# Substitutions in a nanobody against DNA polymerase III theta

The target is the theta subunit of DNA polymerase III from Enterobacterales.

Target sequence: MNKTLAGLSKEEMDKVSAGLAAGTVAVRERNNLPVNADEVEMEQPEHLRAYFRERLEHYRQQPAKK

Starting nanobody, numbered sequentially along the chain: QVQLVESGGALVQPGGSLRLSCAASGFNLKILLARWYRQAPGKEREWVAGILGEDGATSYEDSVKGRFTISRDDARNTVYLQMNSLKPEDTAVYYCAAEILVRGPGGIANKYWGQGTQVTVSS

Computed backbone of the complex, before any changes:
């Protein structure tokens, strides 16, 4: 079965990008690297900011490495 | 240390074709998502096309569907934009952006931008 029958929507790509951004913020916070979560949120499309916040909180709650 | 470099922008006549390249340089990279944007004089930057790194799923802005094709070569960490049936309204600086995983401790993906390449479609 072809998994690209209709292709990916722009919205799906924007969600992937927002999730990656949230994960990166959480990793930087855990490693005490410079990051401003509020600035990263404002860079996301307005309609995806709630999604970004949800993903960020999810990644913040993951068990810390070591 | 990670750099994205676009190339291939040129002056071309209406109806012509052009292929843009966006090469990622650096050690131990994986492109997770790549996109092309463009910005015409006096206009806001707009999204043109995107491609996922893992399964190669693609997406296009409506005005370029059927004319433009995004593709990638994972071995060379390069993304392409094939532009056919070019029109004067395609005139813009074209930018590549990519989320790239740099392998190493803590393995994280960052977003990178190229500096842009000028495409001019004119008689």
């Amino acid at each position: 079965m072809n998994k690209t029958l209709a292709g990916l929507s722009k919205e799906e790509m924007d969600k992937v990008s927002a999730g990656l951004a949230a994960g990166t913020v959480a990793v930087r916070e855990r490693n005490n690297l410079p990051v401003n979560a509020d600035e990263v949120e404002m860079e996301q499309p307005e309609h995806l900011r709630a999604y970004f916040r949800e993903r960020l909180e999810h990644y913040r709650q993951q068990p810390a490495k070591k | 240390q990670v750099q994205l470099v676009e190339s291939g922008g040129a002056l071309v006549q209406p109806g012509g074709s052009l292929r843009l390249s966006c090469a990622a340089s650096g050690f131990n990279l994986k492109i997770l998502l790549a996109r092309w944007y463009r910005q015409a004089p006096g206009k806001e930057r707009e999204w043109v096309a995107g491609i996922l790194g893992e399964d190669g799923a693609t997406s296009y802005e409506d005005s370029v569907k059927g004319r433009f094709t995004i593709s990638r070569d994972d071995a060379r960490n390069t993304v392409y934009l094939q532009m056919n049936s070019l029109k004067p309204e395609d005139t813009a600086v074209y930018y590549c952006a990519a989320e790239i995983l740099v392998r190493g401790p803590g393995g994280i993906a960052n977003k990178y931008w190229g500096q842009g390449t000028q495409v001019t479609v004119s008689s």

All structures and binding outcomes here are computed predictions, not measurements.

## A57->W

Q: What verdict would you give A57->W, in the binder's CDR2?

A: Unfavourable; predicted binding goes down. Neither this design nor the starting one is placed reliably on the target, so contacts cannot explain the difference. The start remains the running best.

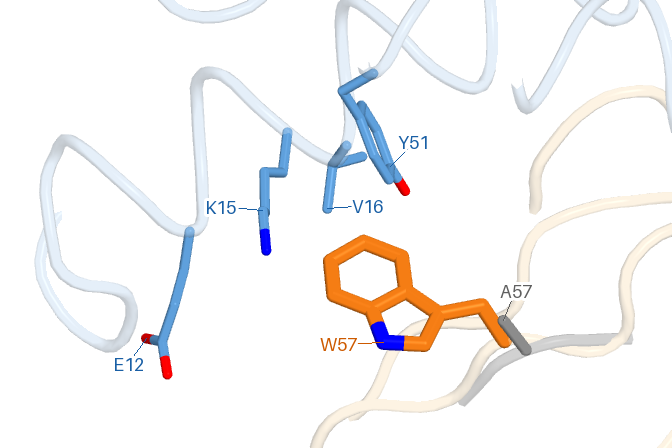
A57->W near target E12, K15, V16 and Y51, with the old binder laid onto the new pose (old side chain gray, new one orange, target residues blue). The close-ups each come from a single predicted structure, whose polar contacts are dashed; only those that persist from model to model count as bonds in the text.

## E99->H

Q: Does E99->H, in CDR3, make a better or a worse binder?

A: A far better binder, by prediction. The previously uncertain complex takes a definite form, with H99 hydrogen bonding to target S17 and packing against S17 and L20. A ring that both bonds and packs plausibly suits this partly polar, partly greasy patch of helix better than a charged carboxylate. H99 is carried forward.

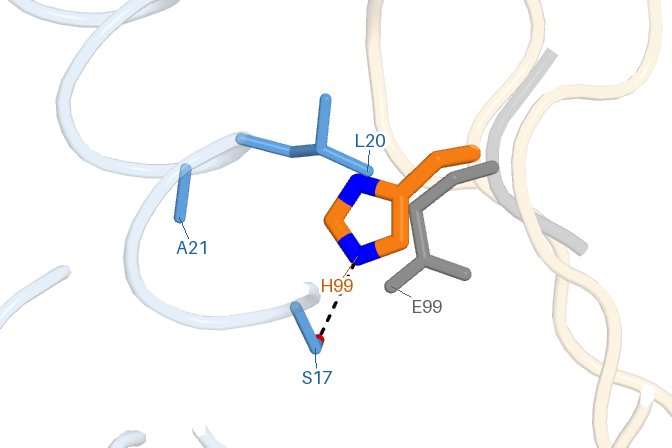
E99->H beside target S17, L20 and A21.

## A57->R

Q: Does A57->R, in CDR2, strengthen binding to the target?

A: Yes, it strengthens predicted binding. Like alanine, arginine rests against target L8, a loop residue. Elsewhere, binder R35 gains contact with target M13, while binder S59 loses its hydrogen bond to the backbone of target K10. Arginine's long stem may cover L8 better, though these contacts leave the cause unclear. R57 is kept.

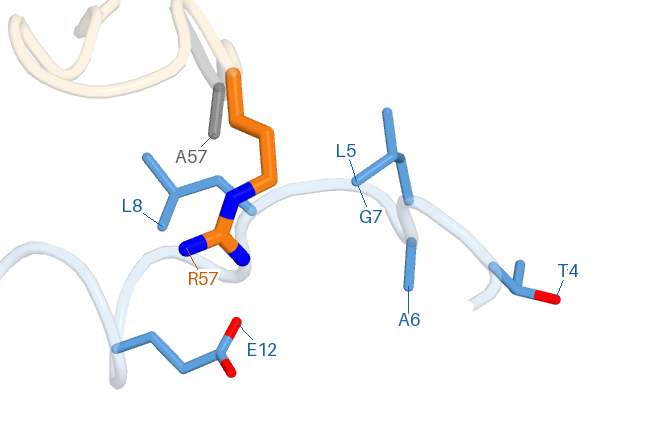
A57->R with target T4, L5, A6, G7, L8 and E12.

## S59->V and G106->I

Q: Compare the design carrying S59->V and G106->I with the running best: which binds more tightly?

A: The new design is predicted to. In CDR2, S59 touches target L8 and hydrogen bonds to its backbone; valine gives up that bond but lies against L8, S9, K10 and M13. In CDR3, isoleucine reaches target N31, where glycine has no consistent partner. Binder L33 also gains contact with target V16, and binder N110 a hydrogen bond to target R28. Broader packing probably helps, but neither substitution can be credited alone. Both are kept.

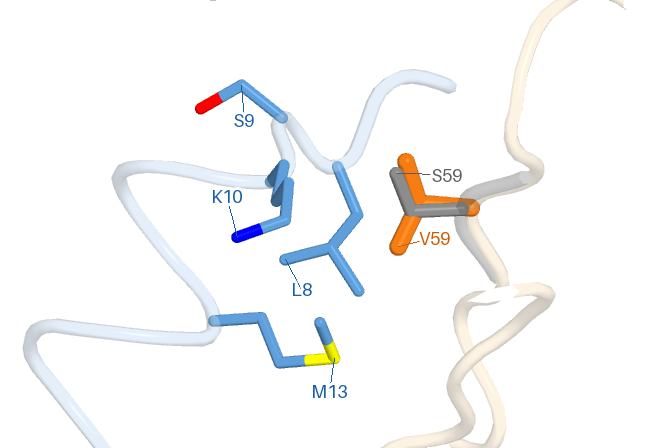
S59->V among target L8, S9, K10 and M13.

## T58->L

Q: What is your verdict on T58->L, in CDR2?

A: Unfavourable; modelled binding goes down. Threonine and leucine both only graze target L8, but the binder's framework residue W47 loses contact with target M13. The cost may therefore be indirect, through disturbed packing nearby. T58 stays.

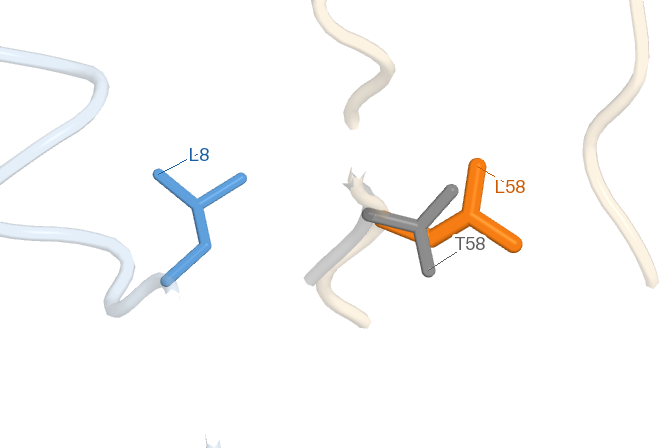
T58->L next to target L8.

## L32->S and T58->S

Q: Do L32->S and T58->S together make a better or a worse binder?

A: A far worse one, as computed. In the running best, L32 in CDR1 sits against target L20, while T58 in CDR2 just brushes target L8. With both serines, no reliable binding arrangement emerges. Losing the leucine-to-leucine contact is a plausible cause, although the substitutions are not tested separately. Neither is kept.

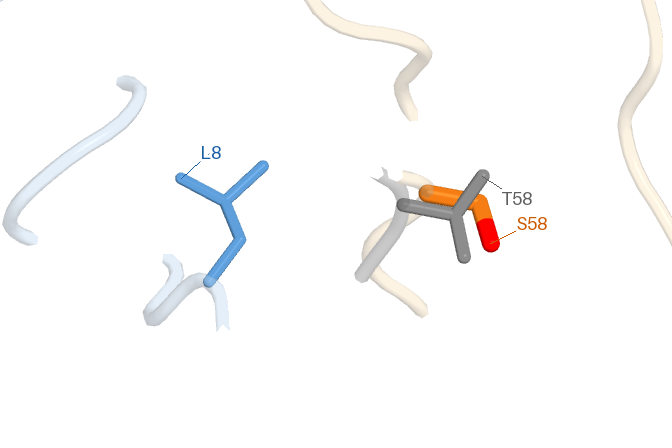
T58->S near target L8, with the variant laid onto the earlier design's pose.

## L33->H and I51->V

Q: Does combining L33->H with I51->V strengthen binding?

A: No, predicted binding gets much weaker. L33 in CDR1 nestles against target M13, V16 and S17, whereas I51 in CDR2 hardly reaches M13. The new design has no dependable placement. A polar ring on that largely hydrophobic patch is the likelier problem, but I51->V may contribute. Both are dropped.

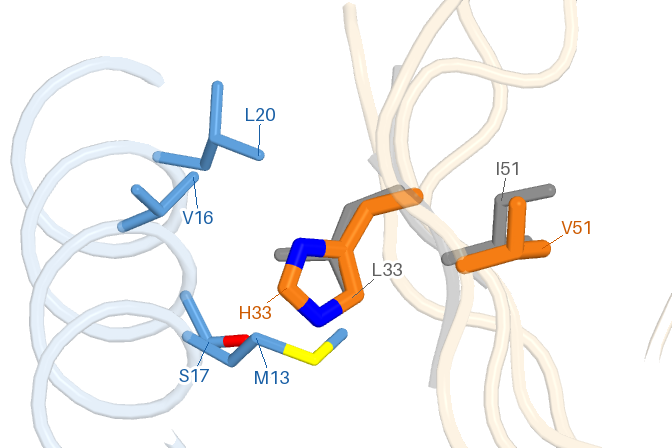
L33->H and I51->V with target M13, V16, S17 and L20.

## G50->K and H99->Y

Q: Which binds more tightly, the design with G50->K and H99->Y or the running best?

A: The running best, by a wide predicted margin. There, G50 in CDR2 lightly touches target M13, and H99 bonds to target S17 while contacting L20. With the substitutions, the binder's position becomes uncertain. Either larger side chain could crowd the helix, and their effects cannot be separated. G50 and H99 stay.

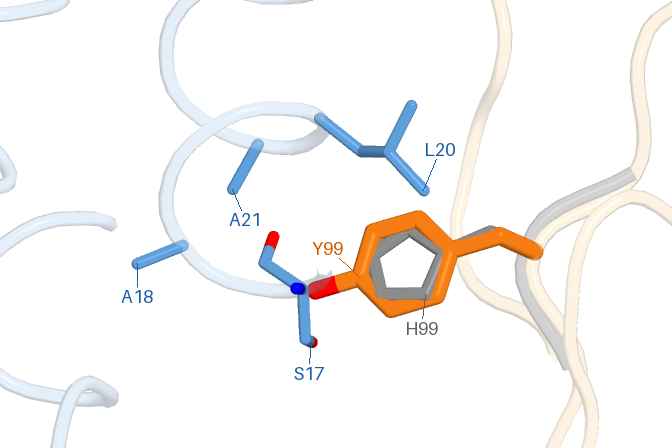
H99->Y near target S17, A18, L20 and A21, with the variant laid onto the earlier design's pose.

## H99->S

Q: How would you judge H99->S for binding the target?

A: Very unfavourable; predicted binding falls sharply. Serine lacks histidine's hydrogen bond to target S17 and only skims S17 and L20. The binder shifts: its L33 and W47 lose target M13, and its R35 stops bonding to target S17. Serine seems too short to hold this part of the interface together. H99 stays.

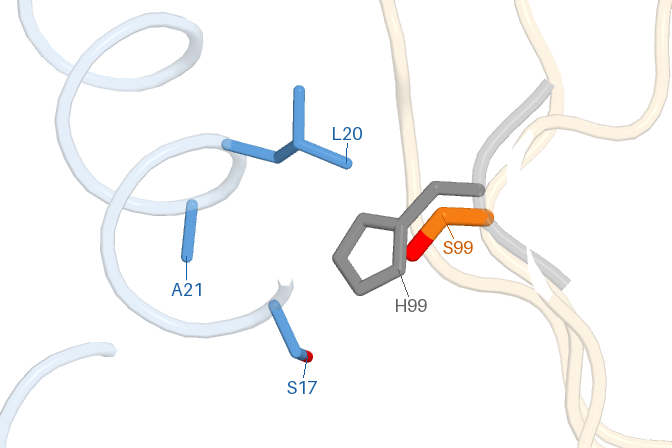
H99->S beside target S17, L20 and A21.

## L33->D

Q: Does L33->D, in CDR1, turn this into a better or a worse binder?

A: A far worse binder is predicted. Leucine's fit against target M13, V16 and S17 gives way to a poorly defined complex. Burying a carboxylate beside methionine and valine would be costly, which probably explains the loss. L33 is retained.

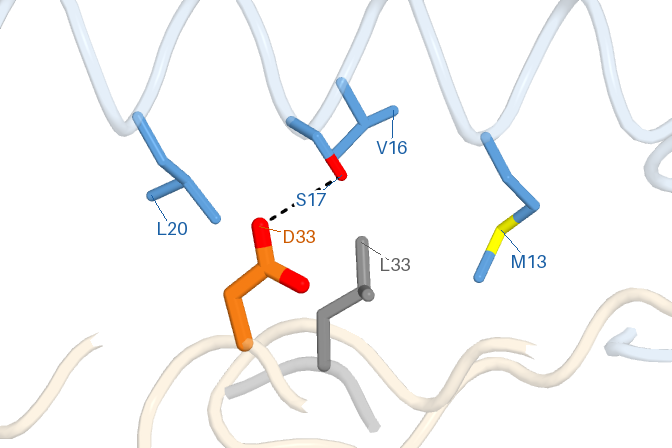
L33->D with target M13, V16, S17 and L20.

## L33->R

Q: Does L33->R strengthen binding to the target?

A: No, computed binding gets much weaker. With arginine replacing the leucine that covers target M13, V16 and S17, the binder again has no settled position. Since both charges fare badly, the site appears to need a nonpolar side chain. The running best is unchanged.

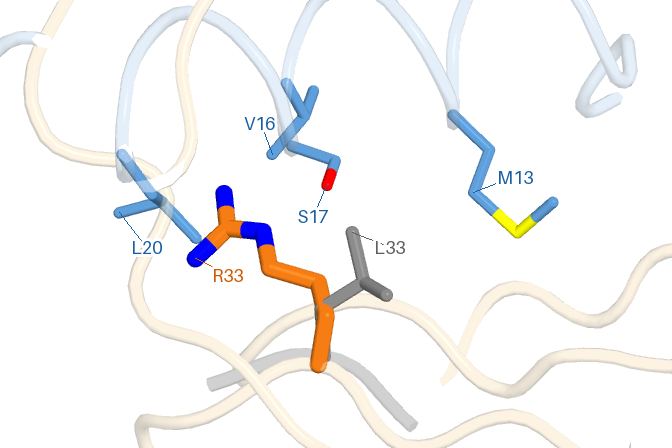
L33->R near target M13, V16, S17 and L20, with the variant laid onto the earlier design's pose.

## A109->L

Q: Compare A109->L, in CDR3, with the running best: which binds more tightly?

A: The running best is expected to. Leucine preserves the hydrogen bond from the binder's backbone to target T24 and adds packing against L20, G23 and T24. Binder L33 also gains contact with target L20. These gains do not explain the decline, and they show that more contact need not mean a better design. A109 stays.

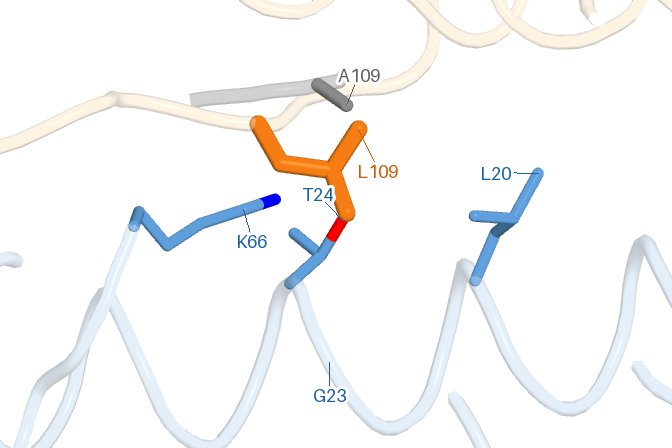
A109->L among target L20, G23, T24 and K66.

## V59->T

Q: What verdict would you give V59->T, in CDR2?

A: Neutral; predicted binding is about flat. Threonine keeps valine's contacts with target L8, S9 and M13, loses K10 and adds a hydrogen bond to the L8 backbone. The two side chains share a small, branched shape, which may matter more here than the hydroxyl. V59 remains in the running best.

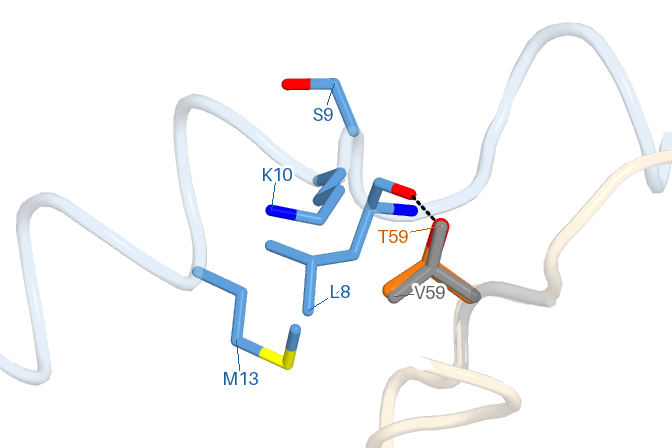
V59->T among target L8, S9, K10 and M13.

## G107->N and N110->D

Q: Do G107->N and N110->D, both in CDR3, make a better or a worse binder?

A: A better binder, as modelled. Position 107 makes only glancing contact with target V27, before and after. At 110, a hydrogen bond to target R28 becomes a salt bridge. That charge pairing is the likelier source of the gain, though a contribution from N107 cannot be excluded. Both are carried forward.

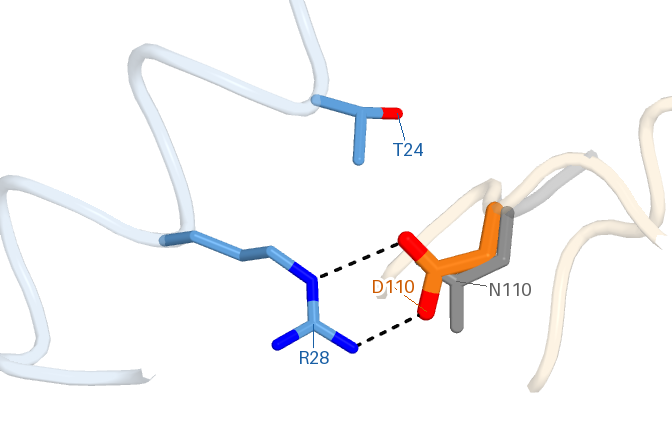
N110->D beside target T24 and R28.

## D110->R

Q: Does D110->R strengthen binding?

A: No, predicted binding gets much weaker. The salt bridge with target R28 is replaced by two positive charges close together. Lost attraction and added repulsion probably both count, supporting the idea that charge matters at this position. D110 stays.

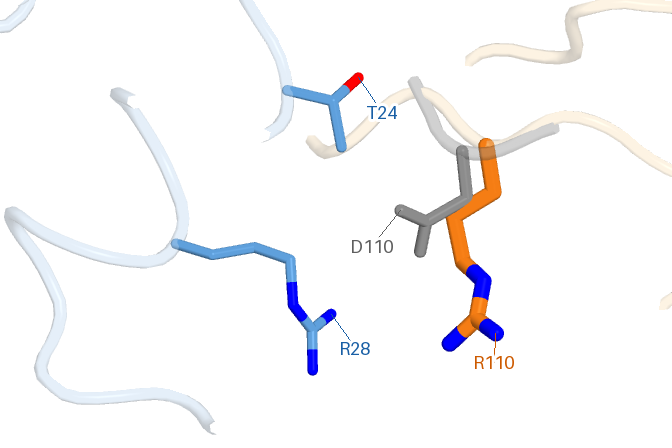
D110->R beside target T24 and R28.

## H99->L

Q: Which holds the target more tightly, the H99->L design or the running best?

A: The running best is predicted to, by far. Leucine still meets target L20 but neither bonds to nor packs against S17. Binder I108 gains contact with target R28, yet binder L33 and L52 lose target V16, and binder W47 loses target M13. Hydrophobic bulk alone apparently cannot replace histidine, which stays.

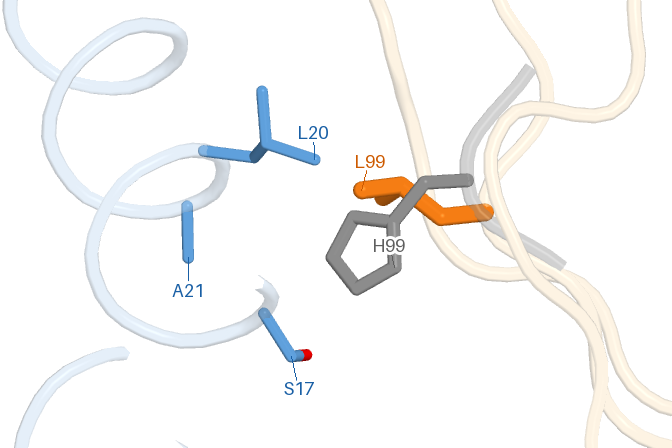
H99->L beside target S17, L20 and A21.

## L33->N

Q: What is your verdict on L33->N?

A: Very unfavourable; modelled binding drops steeply. Leucine lies against target M13, V16 and S17, while the asparagine design cannot be placed with confidence. Asparagine is uncharged and not much smaller than leucine, so polarity even without charge seems poorly tolerated here. L33 is retained.

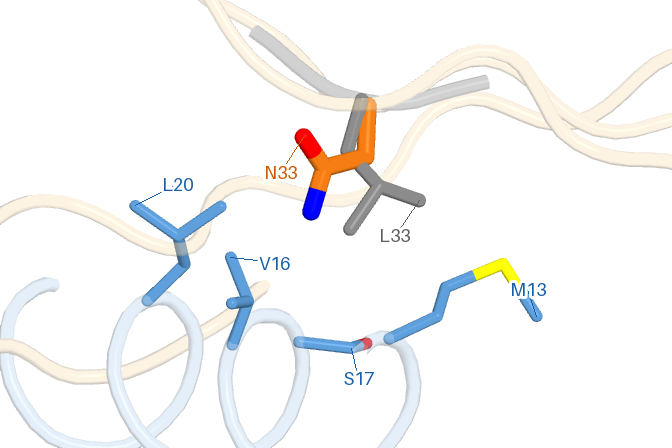
L33->N near target M13, V16, S17 and L20, with the variant laid onto the earlier design's pose.

## L32->V and T58->Y

Q: Would you expect a better or a worse binder from L32->V with T58->Y?

A: A far worse binder is predicted. Beforehand, L32 presses against target L20 and T58 scarcely meets target L8; afterwards, there is no trustworthy arrangement to inspect. Valine may be too short, tyrosine too bulky, or both. Neither is kept.

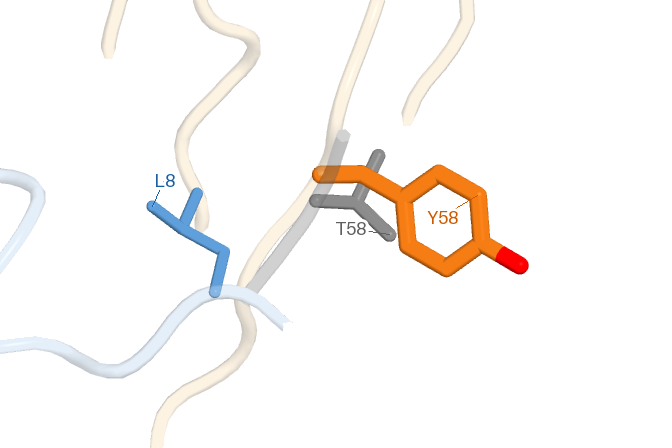
T58->Y near target L8, with the variant laid onto the earlier design's pose.

## V59->E

Q: Does V59->E strengthen binding to the target?

A: No, computed binding gets weaker. Glutamate keeps valine's contacts with target L8 and S9 but loses M13, as does binder W47. A flexible, charged side chain probably fits beside this methionine less well than compact valine or threonine. V59 stays.

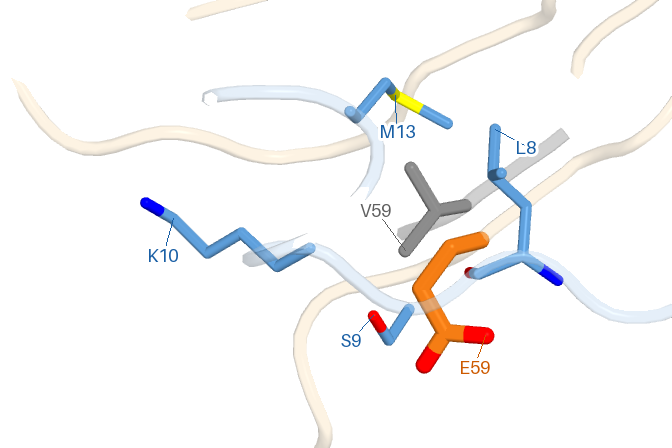
V59->E among target L8, S9, K10 and M13.

## The design with A57->R, S59->V, E99->H, G106->I, G107->N and N110->D

This design ranks best overall. It is predicted to bind far better than the start, and its interface is modelled with confidence.

Its sequence: QVQLVESGGALVQPGGSLRLSCAASGFNLKILLARWYRQAPGKEREWVAGILGEDGRTVYEDSVKGRFTISRDDARNTVYLQMNSLKPEDTAVYYCAAHILVRGPINIADKYWGQGTQVTVSS

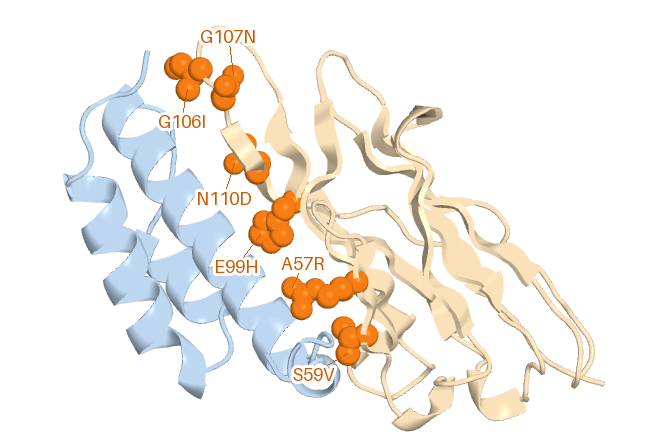
The whole final complex, with the target pale blue, the binder pale orange and side chains that differ from the start as orange spheres.

The predictions favor a binder that covers the target's helical face at M13, V16 and L20 with nonpolar side chains. Binder L33 is central, lying against target M13, V16 and S17. Around it, binder L32 meets target L20, binder W47 meets target K10 and M13, and binder L52 meets target L8 and V16. At binder position 59, a compact, branched valine or threonine spans the target's L8 loop and M13.

They also favor well-matched polar partners. Histidine is the best residue tried at binder position 99, where it both bonds to target S17 and packs against L20. Aspartate at 110 complements target R28. In the best design, binder R35 forms a salt bridge with target D14 and a hydrogen bond with S17, and binder R57 pairs with target E12 while resting on L8. Binder I106 extends the packing to target N31, although its own contribution is not isolated.

The predictions argue most strongly against polar or charged residues at binder position 33, glutamate, serine or leucine at 99, and a positive charge at 110. Glutamate at 59 and leucine at 58 or 109 carry smaller penalties, as does tryptophan at 57 in the starting design. Paired substitutions at 32 and 58, or at 50 and 99, also fare very badly. Several of the poorer designs lose the contact between binder W47 and target M13, so that packing appears worth preserving.